# Side-chain replacements in a minibinder for 3-hydroxylacyl-ACP dehydratase

Target, 3-hydroxylacyl-ACP dehydratase from Pseudomonadota: MKAASPQLNHEAICRLLPHAGAMCLLEAVVEWDEQAIRCRAISHRAPDNPLRNTTGLPALSALEYGAQAMAVHGALLADAGPPRAGFLAAVRNLRVHRTELDDLNADLDITARSVMSDRNSSIYDLEVSAEGEPVLSARATVILQTEDDPT

Starting binder: GSYVIDEEIPVPTPLDGSSRLDLELIPLDDDDDDDRRRHILRMTYDYNGRVTESAQTVTVRRD

None of these binders was made or assayed, so every structure and outcome is a prediction.

## N48D and D63R

Both replacements fell in loops of the starting binder, which had no reliable placement on the target. The variant was predicted to be neutral. Its position remained equally uncertain, and the starting design stayed the current lead.

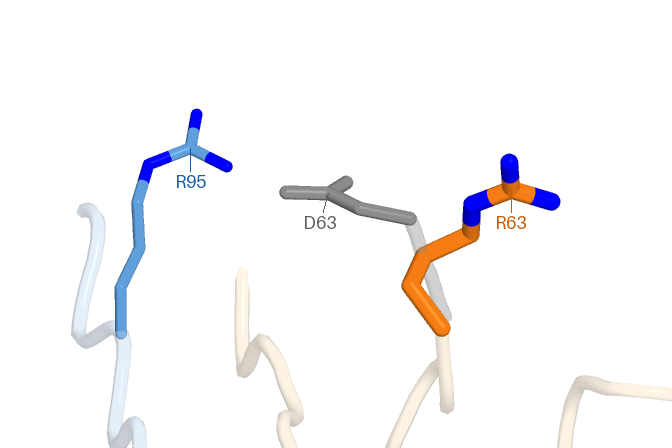
D63R near the target's R95, with the old side chain gray, the new one orange and target residues blue. In every panel, a dashed line is a polar contact in that particular model; a bond that most other predictions lack is treated as absent in the text.

## V11L

The binder's V11 lay in a loop, with no contacts that could be assigned. Leucine ranked better and gave a new lead. L11 packed against the target's L88 and V91 and made a backbone hydrogen bond with A89. Its longer reach probably helped seat the loop on this hydrophobic strand.

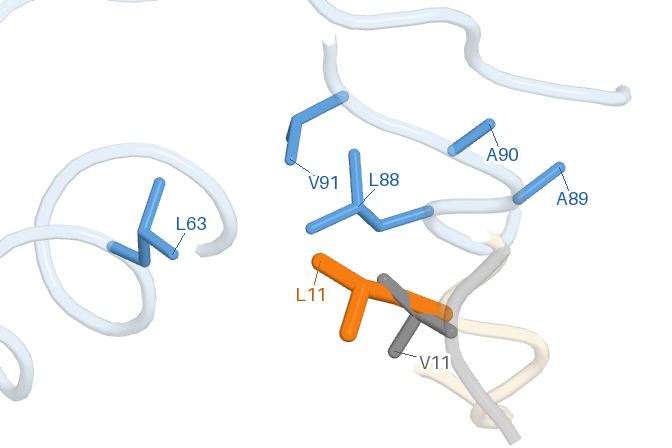
V11L with target residues L63, L88, A89, A90 and V91.

## I9T and L11A

In the same binder loop, I9 packed on the target's V91 and paired with its backbone, while L11 lay against L88 and V91. The variant ranked far worse and lost its defined placement. Both replacements removed hydrophobic bulk, a likely cause, though their effects could not be separated.

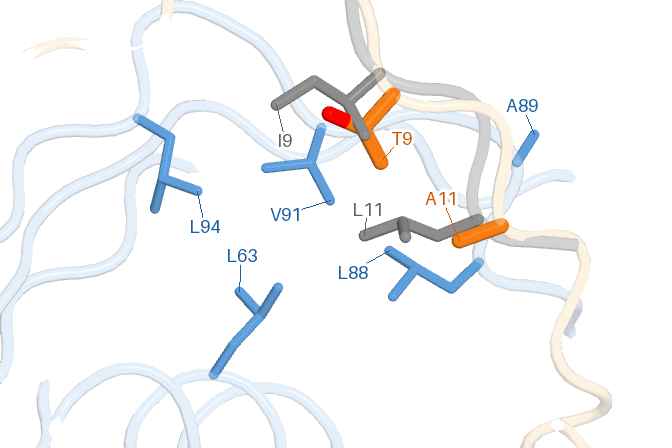
I9T and L11A with target residues L63, L88, A89, V91 and L94.

## V4T and T13H

V4, in the binder's first strand, rested on the target's R95, and loop residue T13 made a backbone hydrogen bond with L88. This pair was predicted to be beneficial and was carried forward. T4 only grazed the target's L94 and R95, whereas H13 kept the backbone bond and added a hydrogen bond to E64. Histidine reaching that carboxylate was a plausible source of the gain, but it was not tried alone.

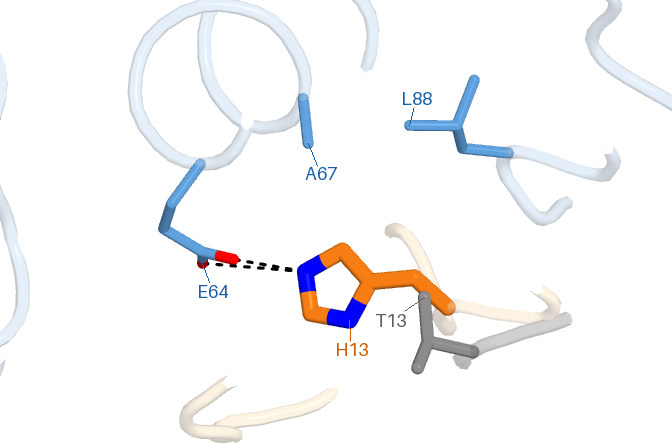
T13H with target residues E64, A67 and L88.

## I9A and L23V

The binder's I9 sat against the target's V91, and L23, in its second strand, against the helical residues L60 and L63. A much weaker binder was expected from this variant. No dependable pose remained, perhaps because shortening both side chains loosened two hydrophobic contact points at once.

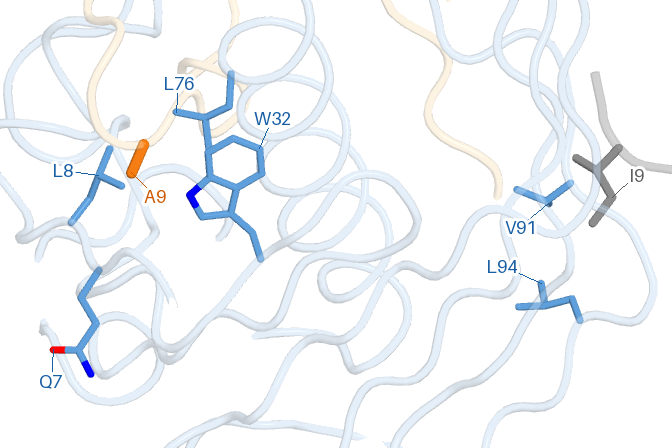
I9A laid onto the earlier design's pose, with target residues Q7, L8, W32, L76, V91 and L94.

## D6E and S18D

These binder loop residues were peripheral, D6 brushing the target's N93 and S18 its P18 and H19. The ranking hardly moved, and the lead was retained. D18 hydrogen-bonded to the target's H19, E6 had no lasting contact, and some packing appeared elsewhere. An exposed hydrogen bond may have gained little over bonding to water.

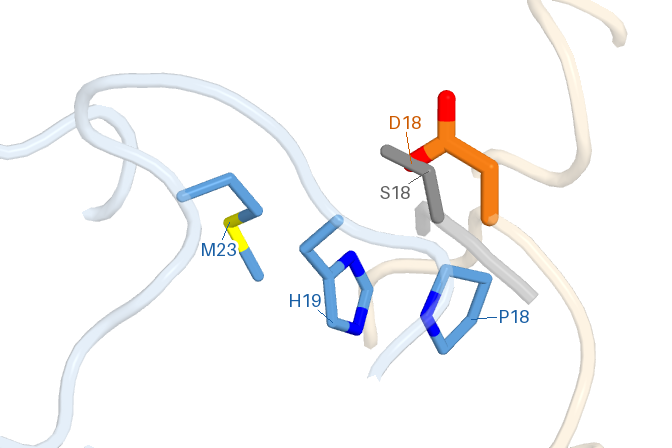
S18D with target residues P18, H19 and M23.

## I9L and S19L

The binder's I9 packed on the target's V91, and S19, in the second strand, lightly touched H19 and E64. The replacements were predicted to be strongly deleterious, leaving no trustworthy pose. Leucine preserves isoleucine's size but not its β-branching, so shape may have mattered at position 9. Leucine at 19 could equally have crowded a polar spot.

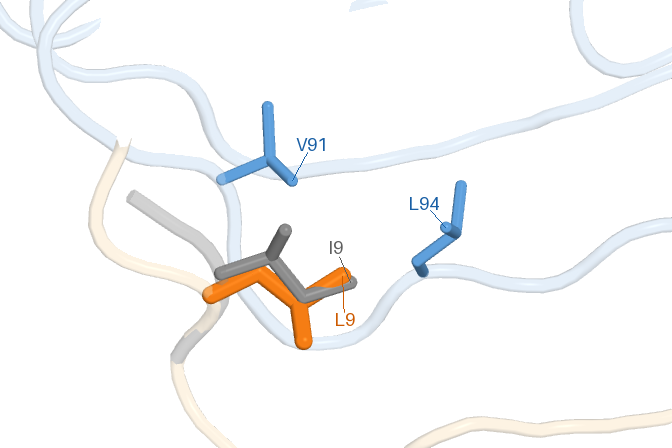
I9L with target residues V91 and L94.

## S2A and G17E

In the binder's loops, S2 hydrogen-bonded to the target's H97, and the G17 backbone to H19. This variant ranked worse. Both bonds gave way to glancing contacts, A2 with the target's V96 and H97 and E17 with P18 and H19, although the binder's L25 gained packing on L60. Losing the serine hydroxyl or glycine's backbone freedom could have been responsible.

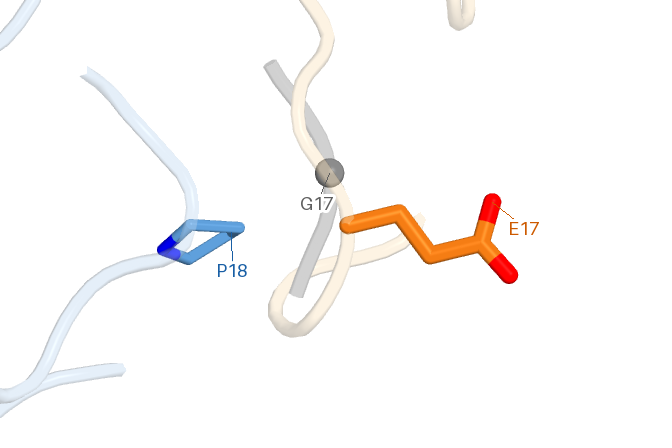
G17E with the target's P18.

## E7L and L11V

The binder's loop residue E7 skimmed the target's V91 and R92, while L11 packed on L88 and V91. The variant was expected to be a weaker binder. L7 remained marginal, and V11 kept leucine's partners and added A90. Elsewhere, some contacts formed, but the binder's S2 lost its hydrogen bond to H97 and its D63 lost a salt bridge to R95. The local contacts did not explain the decline, though it agreed with the earlier preference for leucine at 11.

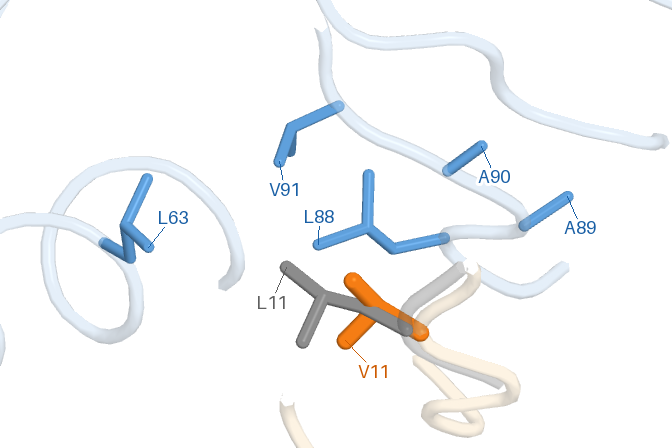
L11V with target residues L63, L88, A89, A90 and V91.

## Y3H and S18E

Y3, in the binder's first strand, packed on the target's V96 and paired with its backbone; S18 lay at the fringe of P18 and H19. The pair ranked far worse, and the binder's placement became uncertain. An acid at 18 had been tolerated, which cast suspicion on the smaller, more polar ring at 3, although the longer glutamate could not be excluded.

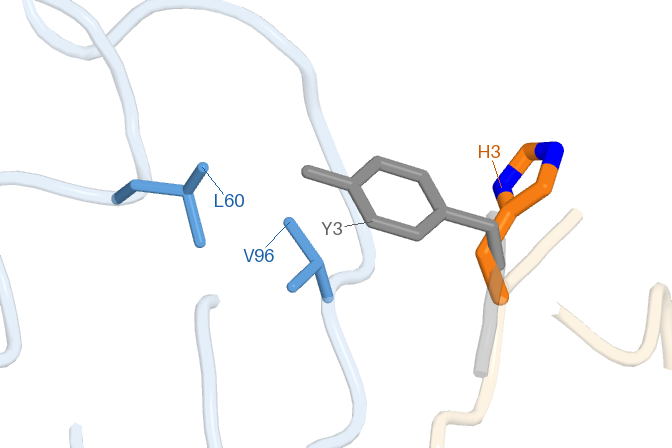
Y3H with target residues L60 and V96.

## D29E

D29, in a binder loop, had no persistent contact with the target. Glutamate was predicted to be neutral and was not kept. It too stayed clear, as seemed natural for a conservative change outside the interface. The salt bridge from the binder's D63 to the target's R95 disappeared without evident cost.

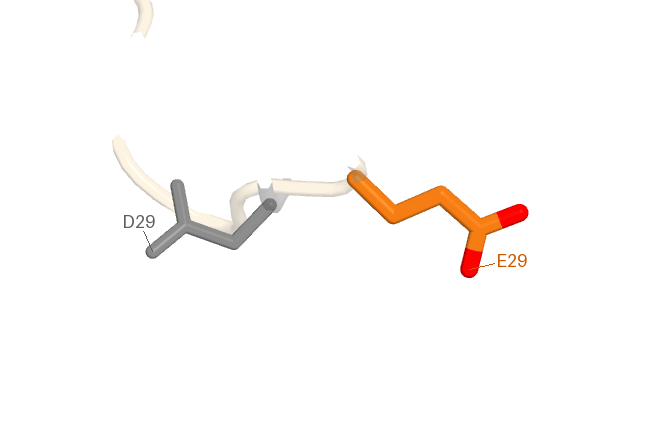
D29E, with no target residue close enough to be drawn.

## P12R and S18D

The binder's loop residue P12 made slight contact with the target's F87, L88 and A89, and S18 with P18 and H19. This variant ranked far better and became the current lead. R12 only brushed the target's F87 and L88, and D18 its H19, but the binder's H13 now packed on L88, while the D63 salt bridge was lost. The new side chains' contacts did not explain so large a gain. Since S18D had been neutral alongside D6E, removing proline may have let the loop settle against the target strand, though P12R was never isolated.

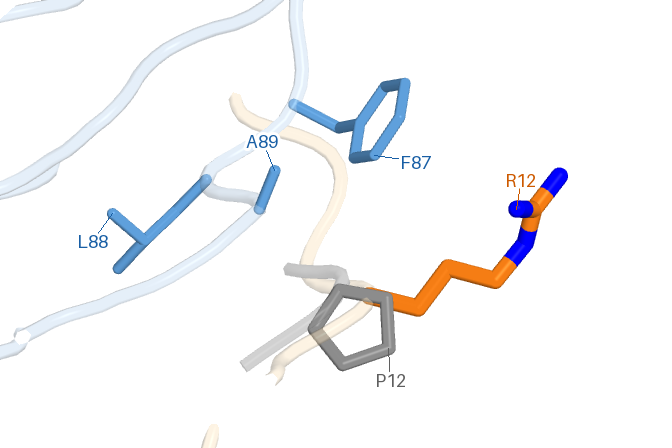
P12R with target residues F87, L88 and A89.

## D6E and D35G

Of these binder loop residues, D6 grazed the target's R92 and N93, and D35 made no regular contact. Together the replacements were predicted to be deleterious. E6 gained a backbone hydrogen bond with the target's N93 and nearby packing increased, while G35 stayed away. However, the binder's R20 lost its hold on the target's M23 and P50. That loss, or added flexibility from glycine, may have outweighed the gains.

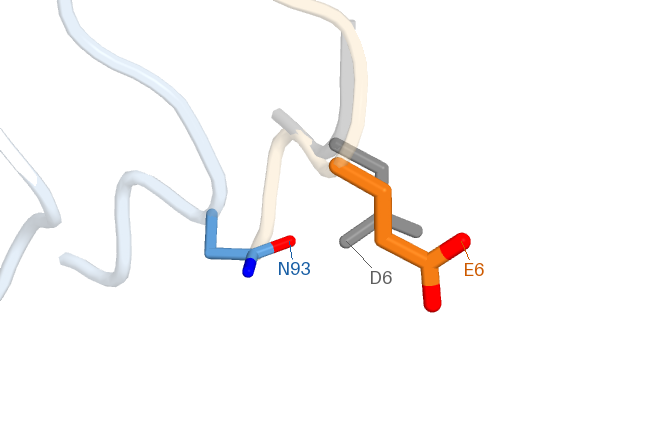
D6E with the target's N93.

## D22Q and H39A

D22, in the binder's second strand, just reached the target's L51, and H39, in the third, had no stable target contact. The variant ranked level with the lead and was set aside. Q22 packed on L51 and hydrogen-bonded to its backbone, while A39 stayed clear. The binder's L21 gained a backbone hydrogen bond to the target's E64, but its R20 stopped packing on P50, so the changes may have cancelled.

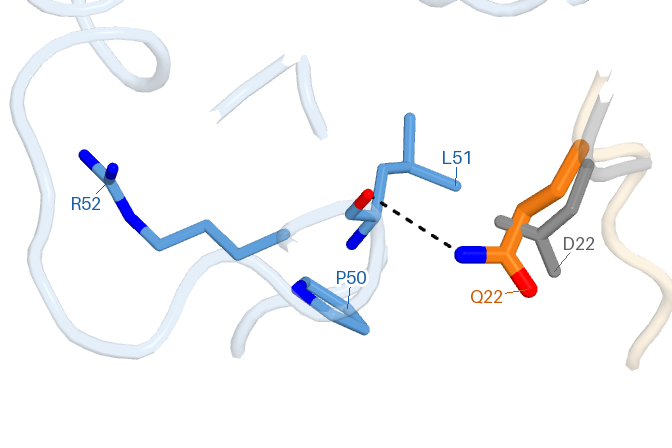
D22Q with target residues P50, L51 and R52.

## E8L

The binder's loop residue E8 lay against the target's A90. With leucine there, a weaker binder was expected. L8 packed on the target's A90 and R92, and more packing appeared along the helix around L60. Yet the binder's L11 lost the target's V91, and its R20 lost both M23 and the hydrogen bond to P50. The binder had apparently shifted at the expense of more useful contacts, and glutamate may also have better suited the positive charge of R92.

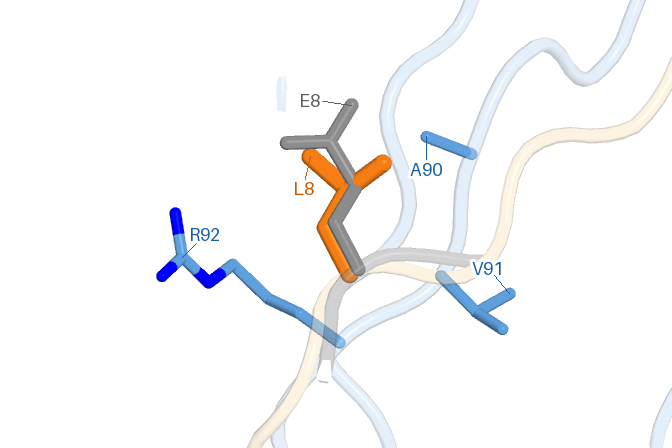
E8L with target residues A90, V91 and R92.

## L25A

L25, in the binder's second strand, made only light contact with the target's L60. Alanine ranked far worse. A25 still grazed L60, and the binder's L21 even gained a backbone hydrogen bond to E64, so the contacts did not account for the drop. Leucine may have supported the binder's own fold or the hydrophobic packing around L23.

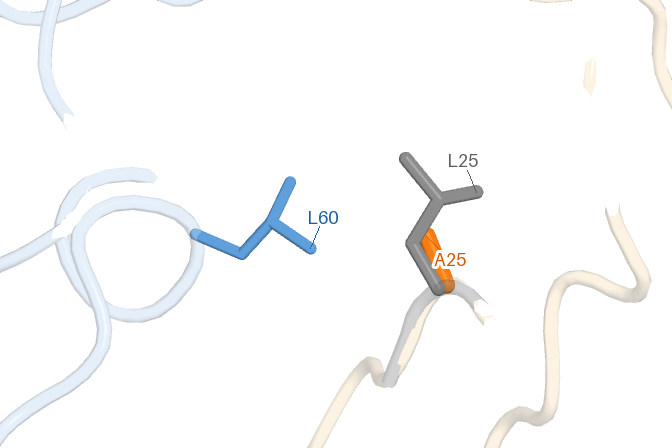
L25A with the target's L60.

## D63N

D63, the binder's C-terminal residue, had no consistent target contact in the current lead. Asparagine was predicted to be neutral and was not adopted. N63 also stayed free, suggesting that this side-chain charge mattered little, and a new hydrogen bond from the binder's G1 backbone to the target's T99 brought no evident benefit.

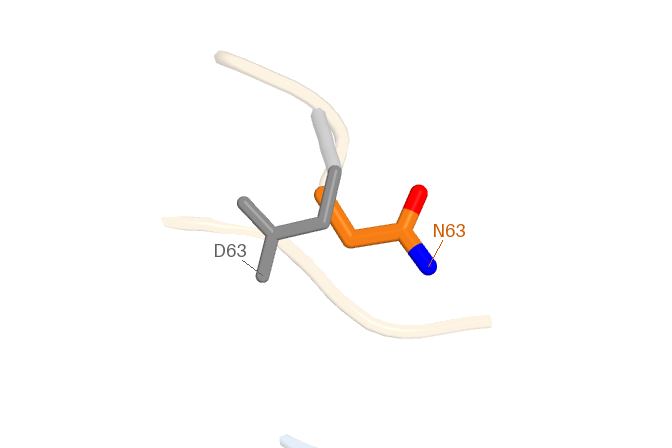
D63N, with no target residue close enough to be drawn.

## The final design: V4T, V11L, P12R, T13H and S18D

The best design overall ranked far better than the start and had a confidently predicted interface.

Final binder: GSYTIDEEIPLRHPLDGDSRLDLELIPLDDDDDDDRRRHILRMTYDYNGRVTESAQTVTVRRD

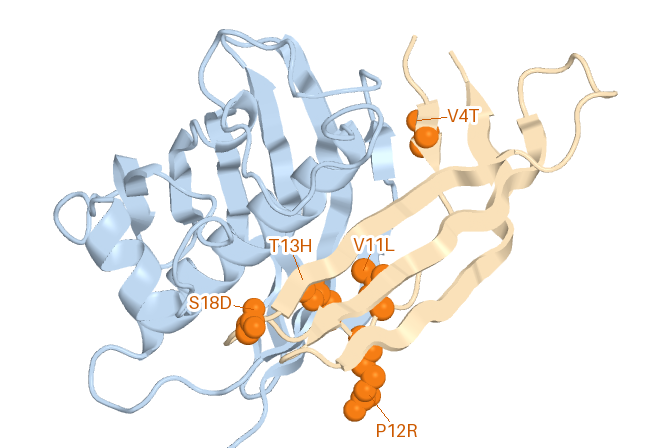
The final complex, with the target pale blue, the binder pale orange and side chains that differ from the start as orange spheres.

The predictions favored a binder running along the target's strand from G86 to V96. Backbone hydrogen bonds joined binder Y3 to target V96, I5 to L94, I9 to V91, L11 to A89, H13 to L88 and L15 to G86. Hydrophobic side chains reinforced this pairing: tyrosine at 3, isoleucine at 5 and 9, and leucine at 11 and 15, the last also reaching the target's A67, F87 and V142. Only leucine at 11 was supported by a single replacement, although every variant that altered I9 or Y3 lost its pose.

On the binder's second strand, the models favored leucine at 23 against the target's L60 and L63, leucine at 25 beside it, and arginine at 20 against M23 and P50. In the loop, they favored glutamate at 8, histidine at 13 bonding to the target's E64 and, tentatively, arginine over proline at 12.

The predictions argued against shrinking the hydrophobic residues, putting leucine at 8, or gaining peripheral contacts while displacing R20. The binder's R61 remained near the like-charged R95 of the target, a possible liability that was never probed.